The target is the transcription factor Pcc1, from Brassicaceae.

Target sequence: MAATVPAIAPSNHAWDFSCNLDVNFESEEHALIVYTALAVDKELQPDRVKRVMSVSDNKLSVHFEAIEARLLRASFSAFVDVLTLATRTIQDFGQN

Starting nanobody (VHH), numbered sequentially along the chain: EVQLVESGGGTVQPGGSLRLSCEVSGTDFSITFMGWDRQAPGKQRELVATILSLGGTGYADSVKGRFAISRDKDKNTVYLEMNNLKPEDTAVYYCDVNVLYLLSGDRGDSWGQGTQVTVSS

The two are predicted to dock like this:
Amino acid sequence: MAATVPAIAPSNHAWDFSCNLDVNFESEEHALIVYTALAVDKELQPDRVKRVMSVSDNKLSVHFEAIEARLLRASFSAFVDVLTLATRTIQDFGQN
Amino acid sequence: EVQLVESGGGTVQPGGSLRLSCEVSGTDFSITFMGWDRQAPGKQRELVATILSLGGTGYADSVKGRFAISRDKDKNTVYLEMNNLKPEDTAVYYCDVNVLYLLSGDRGDSWGQGTQVTVSS
């Protein structure tokens, strides 16, 4: 279940810092399980940081944008922590 | 204790290429991700490229398609191949690593002292 934000947000913020992260999994099923686990995370500061995720085939792609460089790195680092946990959980129990 | 040693910086003309390397050493930690940040004078330090121990890669949009990050897992060495360099790529480039300290369970960021990359006509 993905967390959602109310429908209207300002589009004229200066989003000067952005990056993409691509992660390949052994299967589309694994990529979708990880996507679902991460999509429940709610962005705490949506007017300063945003994150968009998608799955195509075996690949999870994530786009980060932030108004400050340090916010981008903090959001990226927090995302990787949860991603690592989700990935290890699948590997430990993936035969189910 | 995490130690990082960067190398490979220098001065090149626009359109040129450089390869940065960073060796990560020490004991009692595991690496979660490693990569490169950069900082030009008077600018914020910004992420350039990252490689995850689980196998993913990430790039700042400003360098995607021109830079490539890779890792030699046997030596804990990360490389940044920088192609089609532009004057706006001029900065001090810092190798960084995010680790889990095995005894305490704490996480930490460490970075090196930096290597200068200068792109000038």

All structures and binding outcomes described here are computed predictions, and none has been measured.

## Variant 1: T50V

Following T50V, the binder–target complex shows essentially unchanged predicted binding. In the binder's CDR2, threonine and valine both pack against target F76, on a helix. The side chains are similar in size and shape, which probably makes exchanging a hydroxyl for a methyl group unimportant here. The starting design remains the baseline.

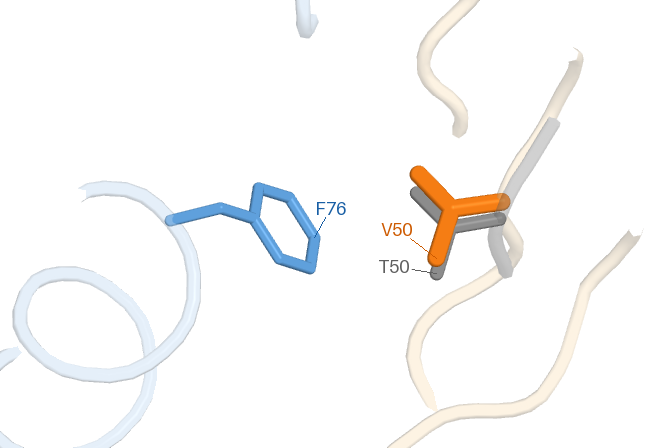
T50V beside target F76, with the old side chain in gray, the new one in orange and the target in blue. Only one of the repeated predictions is pictured each time, with dashes for its possible hydrogen bonds; the text goes by what most predictions agree on, which may be fewer bonds.

## Variant 2: L54I

Our model suggests that L54I enhances recognition of the target. Leucine at this CDR2 position rests on target L83 and T84, and isoleucine extends the contact along the helix to T87. Binder S53 also gains a hydrogen bond to target R88, while binder D109 loses its salt bridge with target R73. The β-branched side chain appears to fit this helical surface better, and L54I enters the baseline.

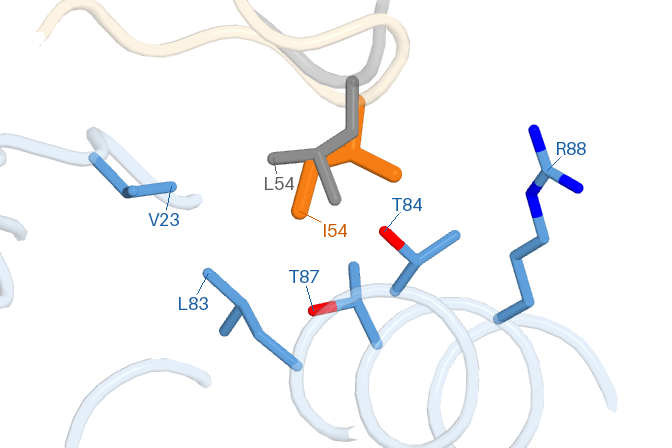
L54I with target V23, L83, T84, T87 and R88.

## Variant 3: T57I

The T57I substitution is predicted to be neutral with respect to affinity for the target. With either side chain, this CDR2 residue forms a backbone-to-backbone hydrogen bond with D22, on a target strand. A contact made through the main chain plausibly explains the tolerance. The baseline keeps T57.

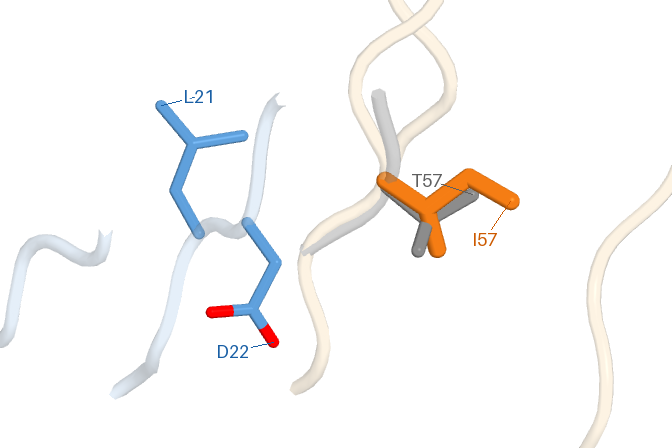
T57I beside target L21 and D22.

## Variant 4: G56L+D109N

Following G56L+D109N, the complex shows severely impaired predicted binding. In the baseline, CDR2 residue G56 only grazes target D22 and V23, and CDR3 residue D109 only grazes target R73. The variant cannot be placed reliably on the target, so its contacts are unknown. Leucine may crowd the strand or distort the loop, and asparagine removes a negative charge near an arginine, but the effects cannot be separated. Neither substitution is kept.

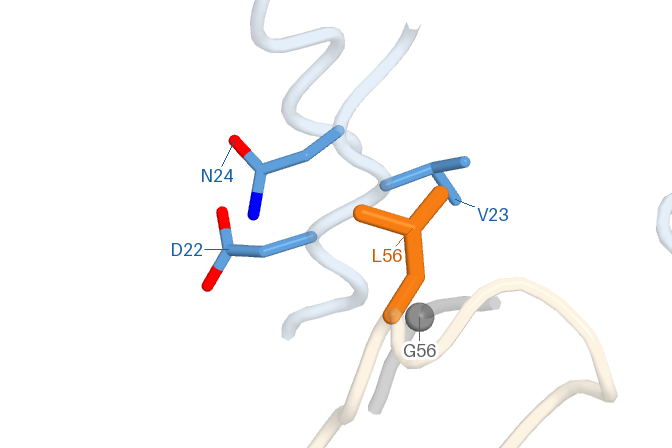
G56L near target D22, V23 and N24, with the variant superimposed on the baseline's pose.

## Variant 5: F33Y+T57I

Our model suggests that F33Y+T57I improves recognition of the target. In CDR1, F33 packs against target S77 and V80. Tyrosine preserves the V80 contact and uses its polar character to hydrogen-bond with S77. Binder I57 retains the backbone bond to target D22. Elsewhere, binder T32 gains contact with target T84, and framework residue Q44 shifts from target A69 to R70.

Because T57I alone has no evident effect on the same baseline, the tyrosine is the likelier source of the gain. Both substitutions are carried forward.

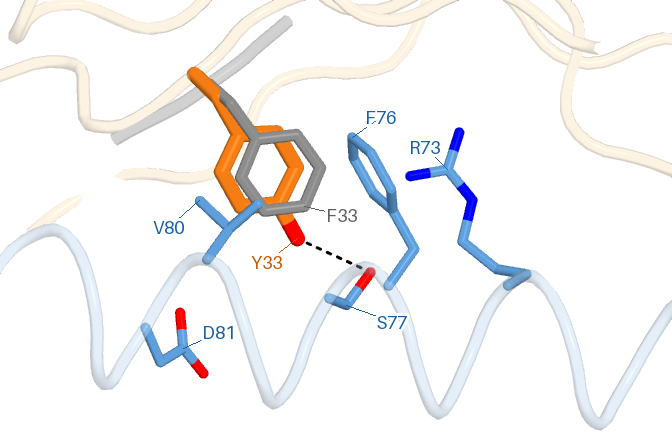
F33Y with target R73, F76, S77, V80 and D81.

## Variant 6: G55L

The G55L substitution sharply reduces predicted affinity for the target. G55, in CDR2, has no stable target contact, and leucine merely brushes target D22, V23 and N24. Binder Y33 and L52 gain packing against target F76, but Y33 loses its hydrogen bond to target S77 and binder T32 leaves target T84. These changes do not readily account for so large a penalty. Glycine may permit a loop conformation that leucine disfavors, and the baseline retains it.

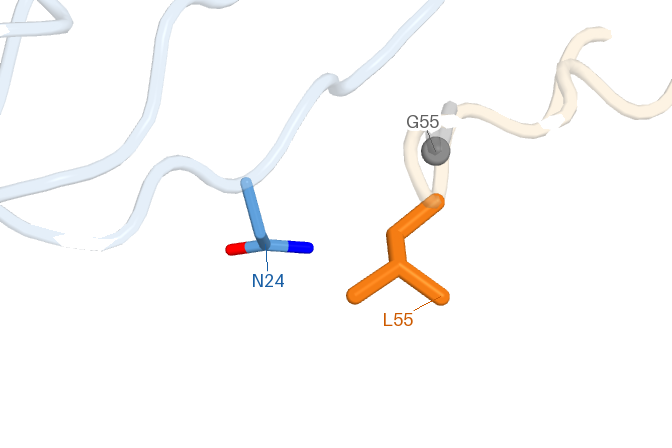
G55L beside target N24.

## Variant 7: I54R

Following I54R, the modelled complex shows impaired binding. Arginine gives up the isoleucine's packing against target L83, T84 and T87, and instead hydrogen-bonds to target Q91. The bond from binder S53 to target R88 also disappears. A long, charged side chain seems a poor replacement for compact nonpolar contact, especially near the positive charge of R88. I54 stays.

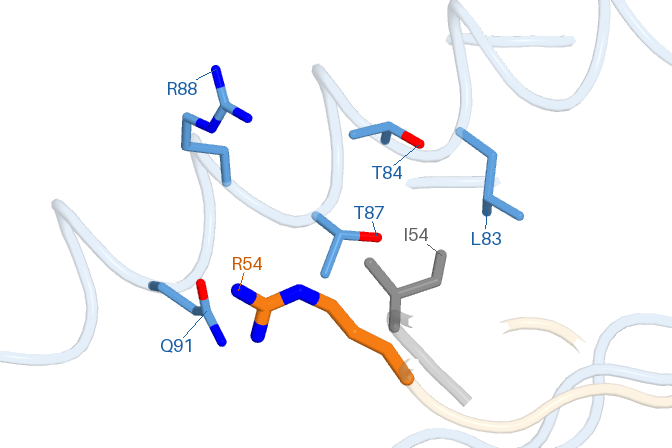
I54R with target L83, T84, T87, R88 and Q91.

## Variant 8: S104T

Our model suggests that S104T does not affect recognition of the target. Neither serine nor threonine makes a persistent target contact from this CDR3 position, so the added methyl group presumably has nothing to engage. The baseline is unchanged.

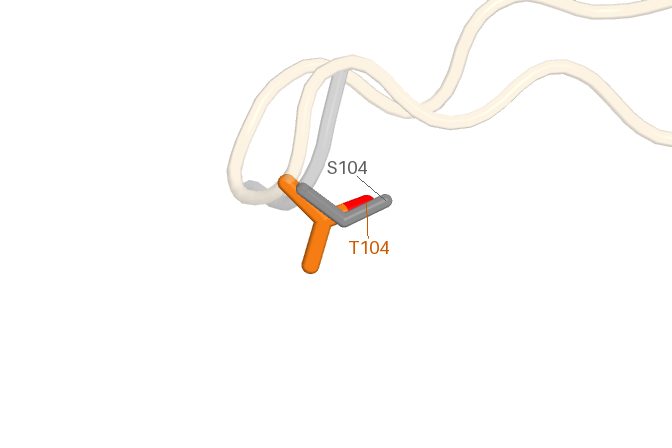
S104T, with no target residue close enough to be drawn.

## Variant 9: T50I

The T50I substitution is predicted to reduce affinity for the target. Isoleucine packs against target F76, as threonine does. Binder L47 gains contact with target C19, but binder Q44 loses its packing on target R70 and binder S53 loses its bond to target R88. Since valine is tolerated here, the likely problem is the extra bulk, which may shift the binder slightly on the target. T50 is retained.

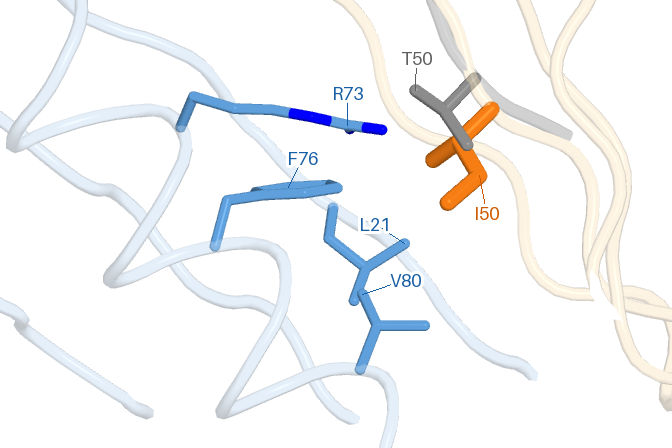
T50I with target L21, R73, F76 and V80.

## Variant 10: L52F+S53R

Following L52F+S53R, the complex shows greatly impaired predicted binding. In CDR2, L52 bridges target L21 on the strand and V80 on the helix. Phenylalanine keeps these contacts and also reaches target V23, F76, F79 and L83. Arginine at position 53 loses the serine's hydrogen bond to target R88 and finds no steady partner. Binder Y33 also loses its bond to target S77, and binder I54 leaves target T84.

More extensive nonpolar contact therefore does not guarantee a better prediction. The ring may overfill the groove, or the arginine may be repelled by R88, and this variant cannot distinguish between them. Both substitutions are discarded.

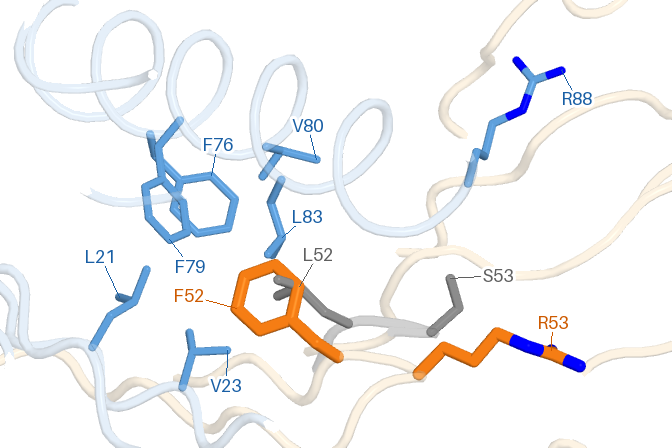
L52F+S53R with target L21, V23, F76, F79, V80, L83 and R88.

## Variant 11: I54G

Our model suggests that I54G hinders recognition of the target. Removing the side chain eliminates its packing against target L83, T84 and T87, and binder T32 also loses contact with T84. Together with the leucine and arginine results, this suggests that the site rewards a nonpolar side chain shaped to cover the helix. The baseline keeps I54.

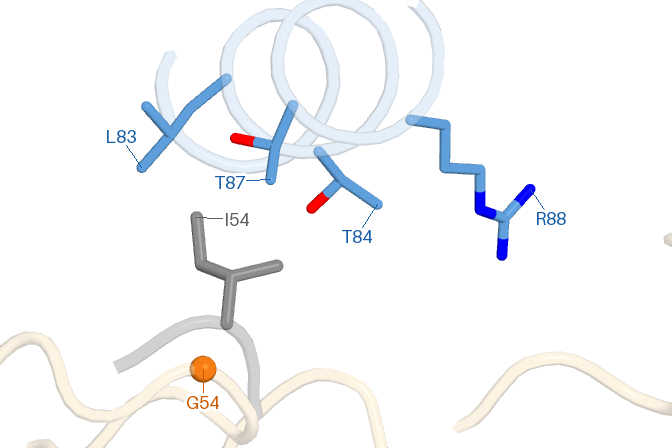
I54G with target L83, T84, T87 and R88.

## Variant 12: N98R

The N98R substitution enhances predicted affinity for the target. Asparagine at this CDR3 position scarcely reaches target D81, whereas arginine forms a salt bridge with it and packs against both D81 and S77. Binder Y33 gains a hydrogen bond to target R73, and binder T32 moves from target T84 to V80. The length and positive charge of arginine probably suit this acidic site on the helix, which binder R107 already engages. N98R joins the baseline.

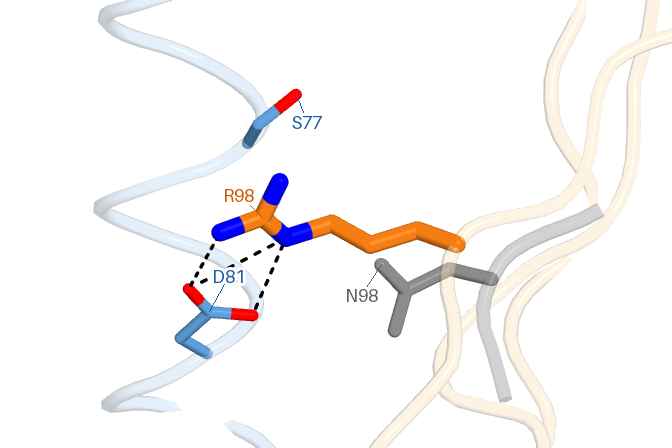
N98R with target S77 and D81.

## Variant 13: L100Q+Y101W

Following L100Q+Y101W, the complex shows no clear change in predicted binding. Neither original CDR3 residue contacts the target consistently. Q100 gains a hydrogen bond to target R88, while W101 remains unengaged. The new bond may be too exposed to solvent to contribute much, and neither substitution is adopted.

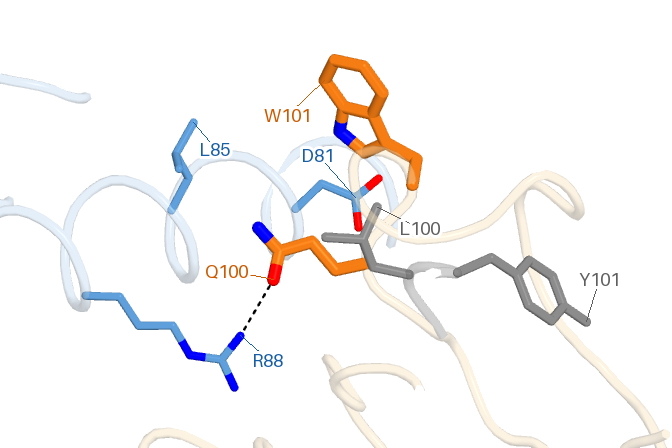
L100Q+Y101W with target D81, L85 and R88.

## Variant 14: Y33E

Our model suggests that Y33E leaves recognition of the target about the same. Y33 hydrogen-bonds to target R73 and S77 and packs against these residues and V80. Glutamate keeps the S77 bond and V80 contact, touches target F76 and forms a salt bridge with R73. However, binder R98 loses its salt bridge with target D81 and its packing on S77, so gains and losses may cancel. An aromatic ring appears dispensable here if the side chain can still make polar contacts. Y33 remains in the baseline.

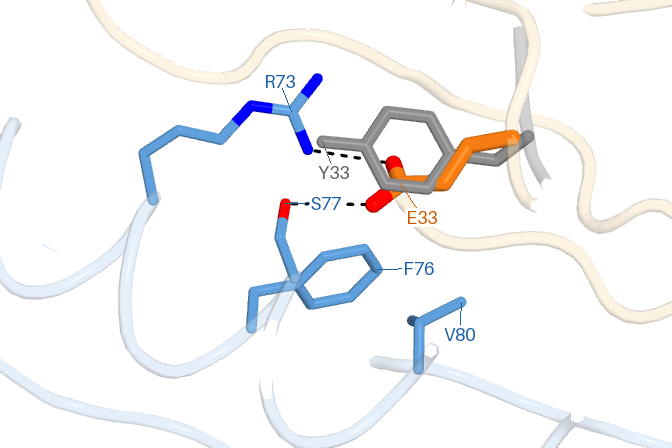
Y33E with target R73, F76, S77 and V80.

## Variant 15: R107K

The R107K substitution is neutral with respect to computed affinity for the target. Like arginine, lysine at this CDR3 position packs against target D81 and forms a salt bridge with it. Either long, basic side chain appears adequate, and the baseline keeps R107.

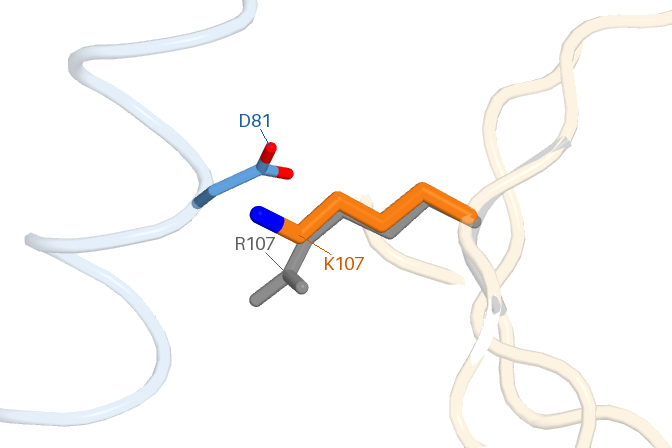
R107K beside target D81.

## Variant 16: T32I+R107K

Following T32I+R107K, predicted binding of the complex is essentially unchanged. In CDR1, isoleucine packs against target V80 just as threonine does, without reaching new partners. Binder K107 still touches target D81 but no longer forms the salt bridge. That bridge may be dispensable with binder R98 also present, although compensation by I32 cannot be excluded. The pair is not carried forward.

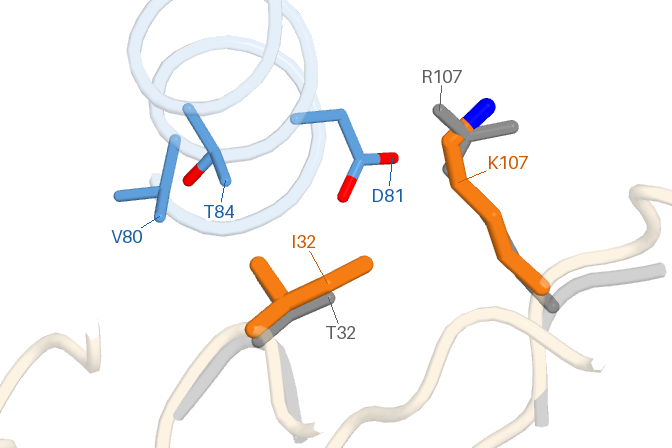
T32I+R107K with target V80, D81 and T84.

## Variant 17: Y59F

Our model suggests that Y59F has no appreciable effect on recognition of the target. Both residues form a backbone-to-backbone hydrogen bond from CDR2 to N20 on the target strand. As at binder position 57, the contact runs through the main chain, so the hydroxyl seems unnecessary. Y59 is retained.

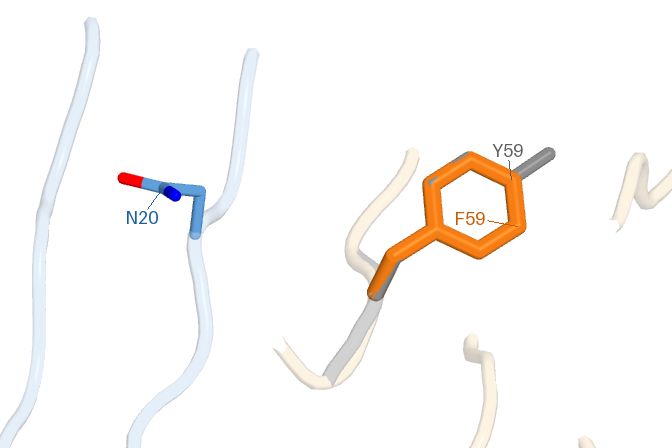
Y59F beside target N20.

## Final design and target preferences

The best design is variant 12, which carries F33Y+L54I+T57I+N98R. It is predicted to bind far better than the starting nanobody, and its interface is modelled with confidence.

Final sequence: EVQLVESGGGTVQPGGSLRLSCEVSGTDFSITYMGWDRQAPGKQRELVATILSIGGIGYADSVKGRFAISRDKDKNTVYLEMNNLKPEDTAVYYCDVRVLYLLSGDRGDSWGQGTQVTVSS

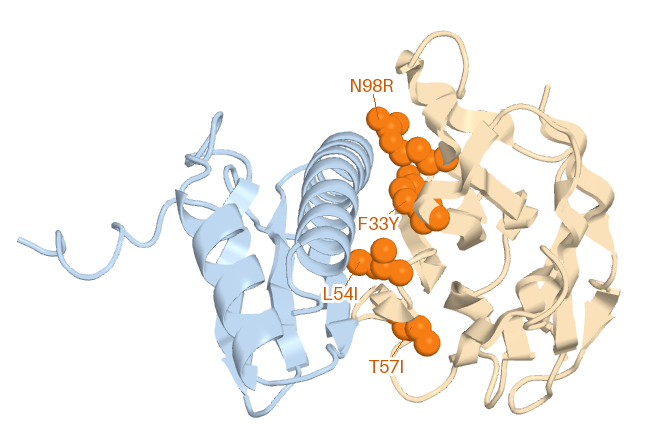
The whole final complex, with the target in pale blue, the binder in pale orange and the side chains that differ from the start as orange spheres.

The predictions favor a binder that pairs with the target's strand while covering the adjacent helix. Binder I57, Y59 and D61 make backbone hydrogen bonds to target D22, N20 and S18, respectively, and the conservative or similarly shaped replacements tried at 57 and 59 are tolerated. Close packing is best served by threonine or valine at binder position 50 against target F76, and by isoleucine at 54 against target L83, T84 and T87. Binder L52 spans target L21 and V80, with S53 bonded to target R88.

On the polar part of the helix, the predictions favor a hydrogen-bonding side chain at binder position 33, either tyrosine or glutamate, facing target S77 and R73. They also favor arginine at 98 against target D81, supported by arginine or lysine at 107. Binder D37 and D96 form salt bridges with target R73 in both the starting and final designs, although their importance is untested.

The changes to avoid, according to the predictions, are isoleucine at binder position 50, arginine or glycine at 54, and leucine in place of G55. The pairs L52F+S53R and G56L+D109N are also strongly disfavored, with no way to assign the penalty within either pair. Every one of these includes a CDR2 substitution, which suggests that this loop needs closely matched side chains and should keep its glycines.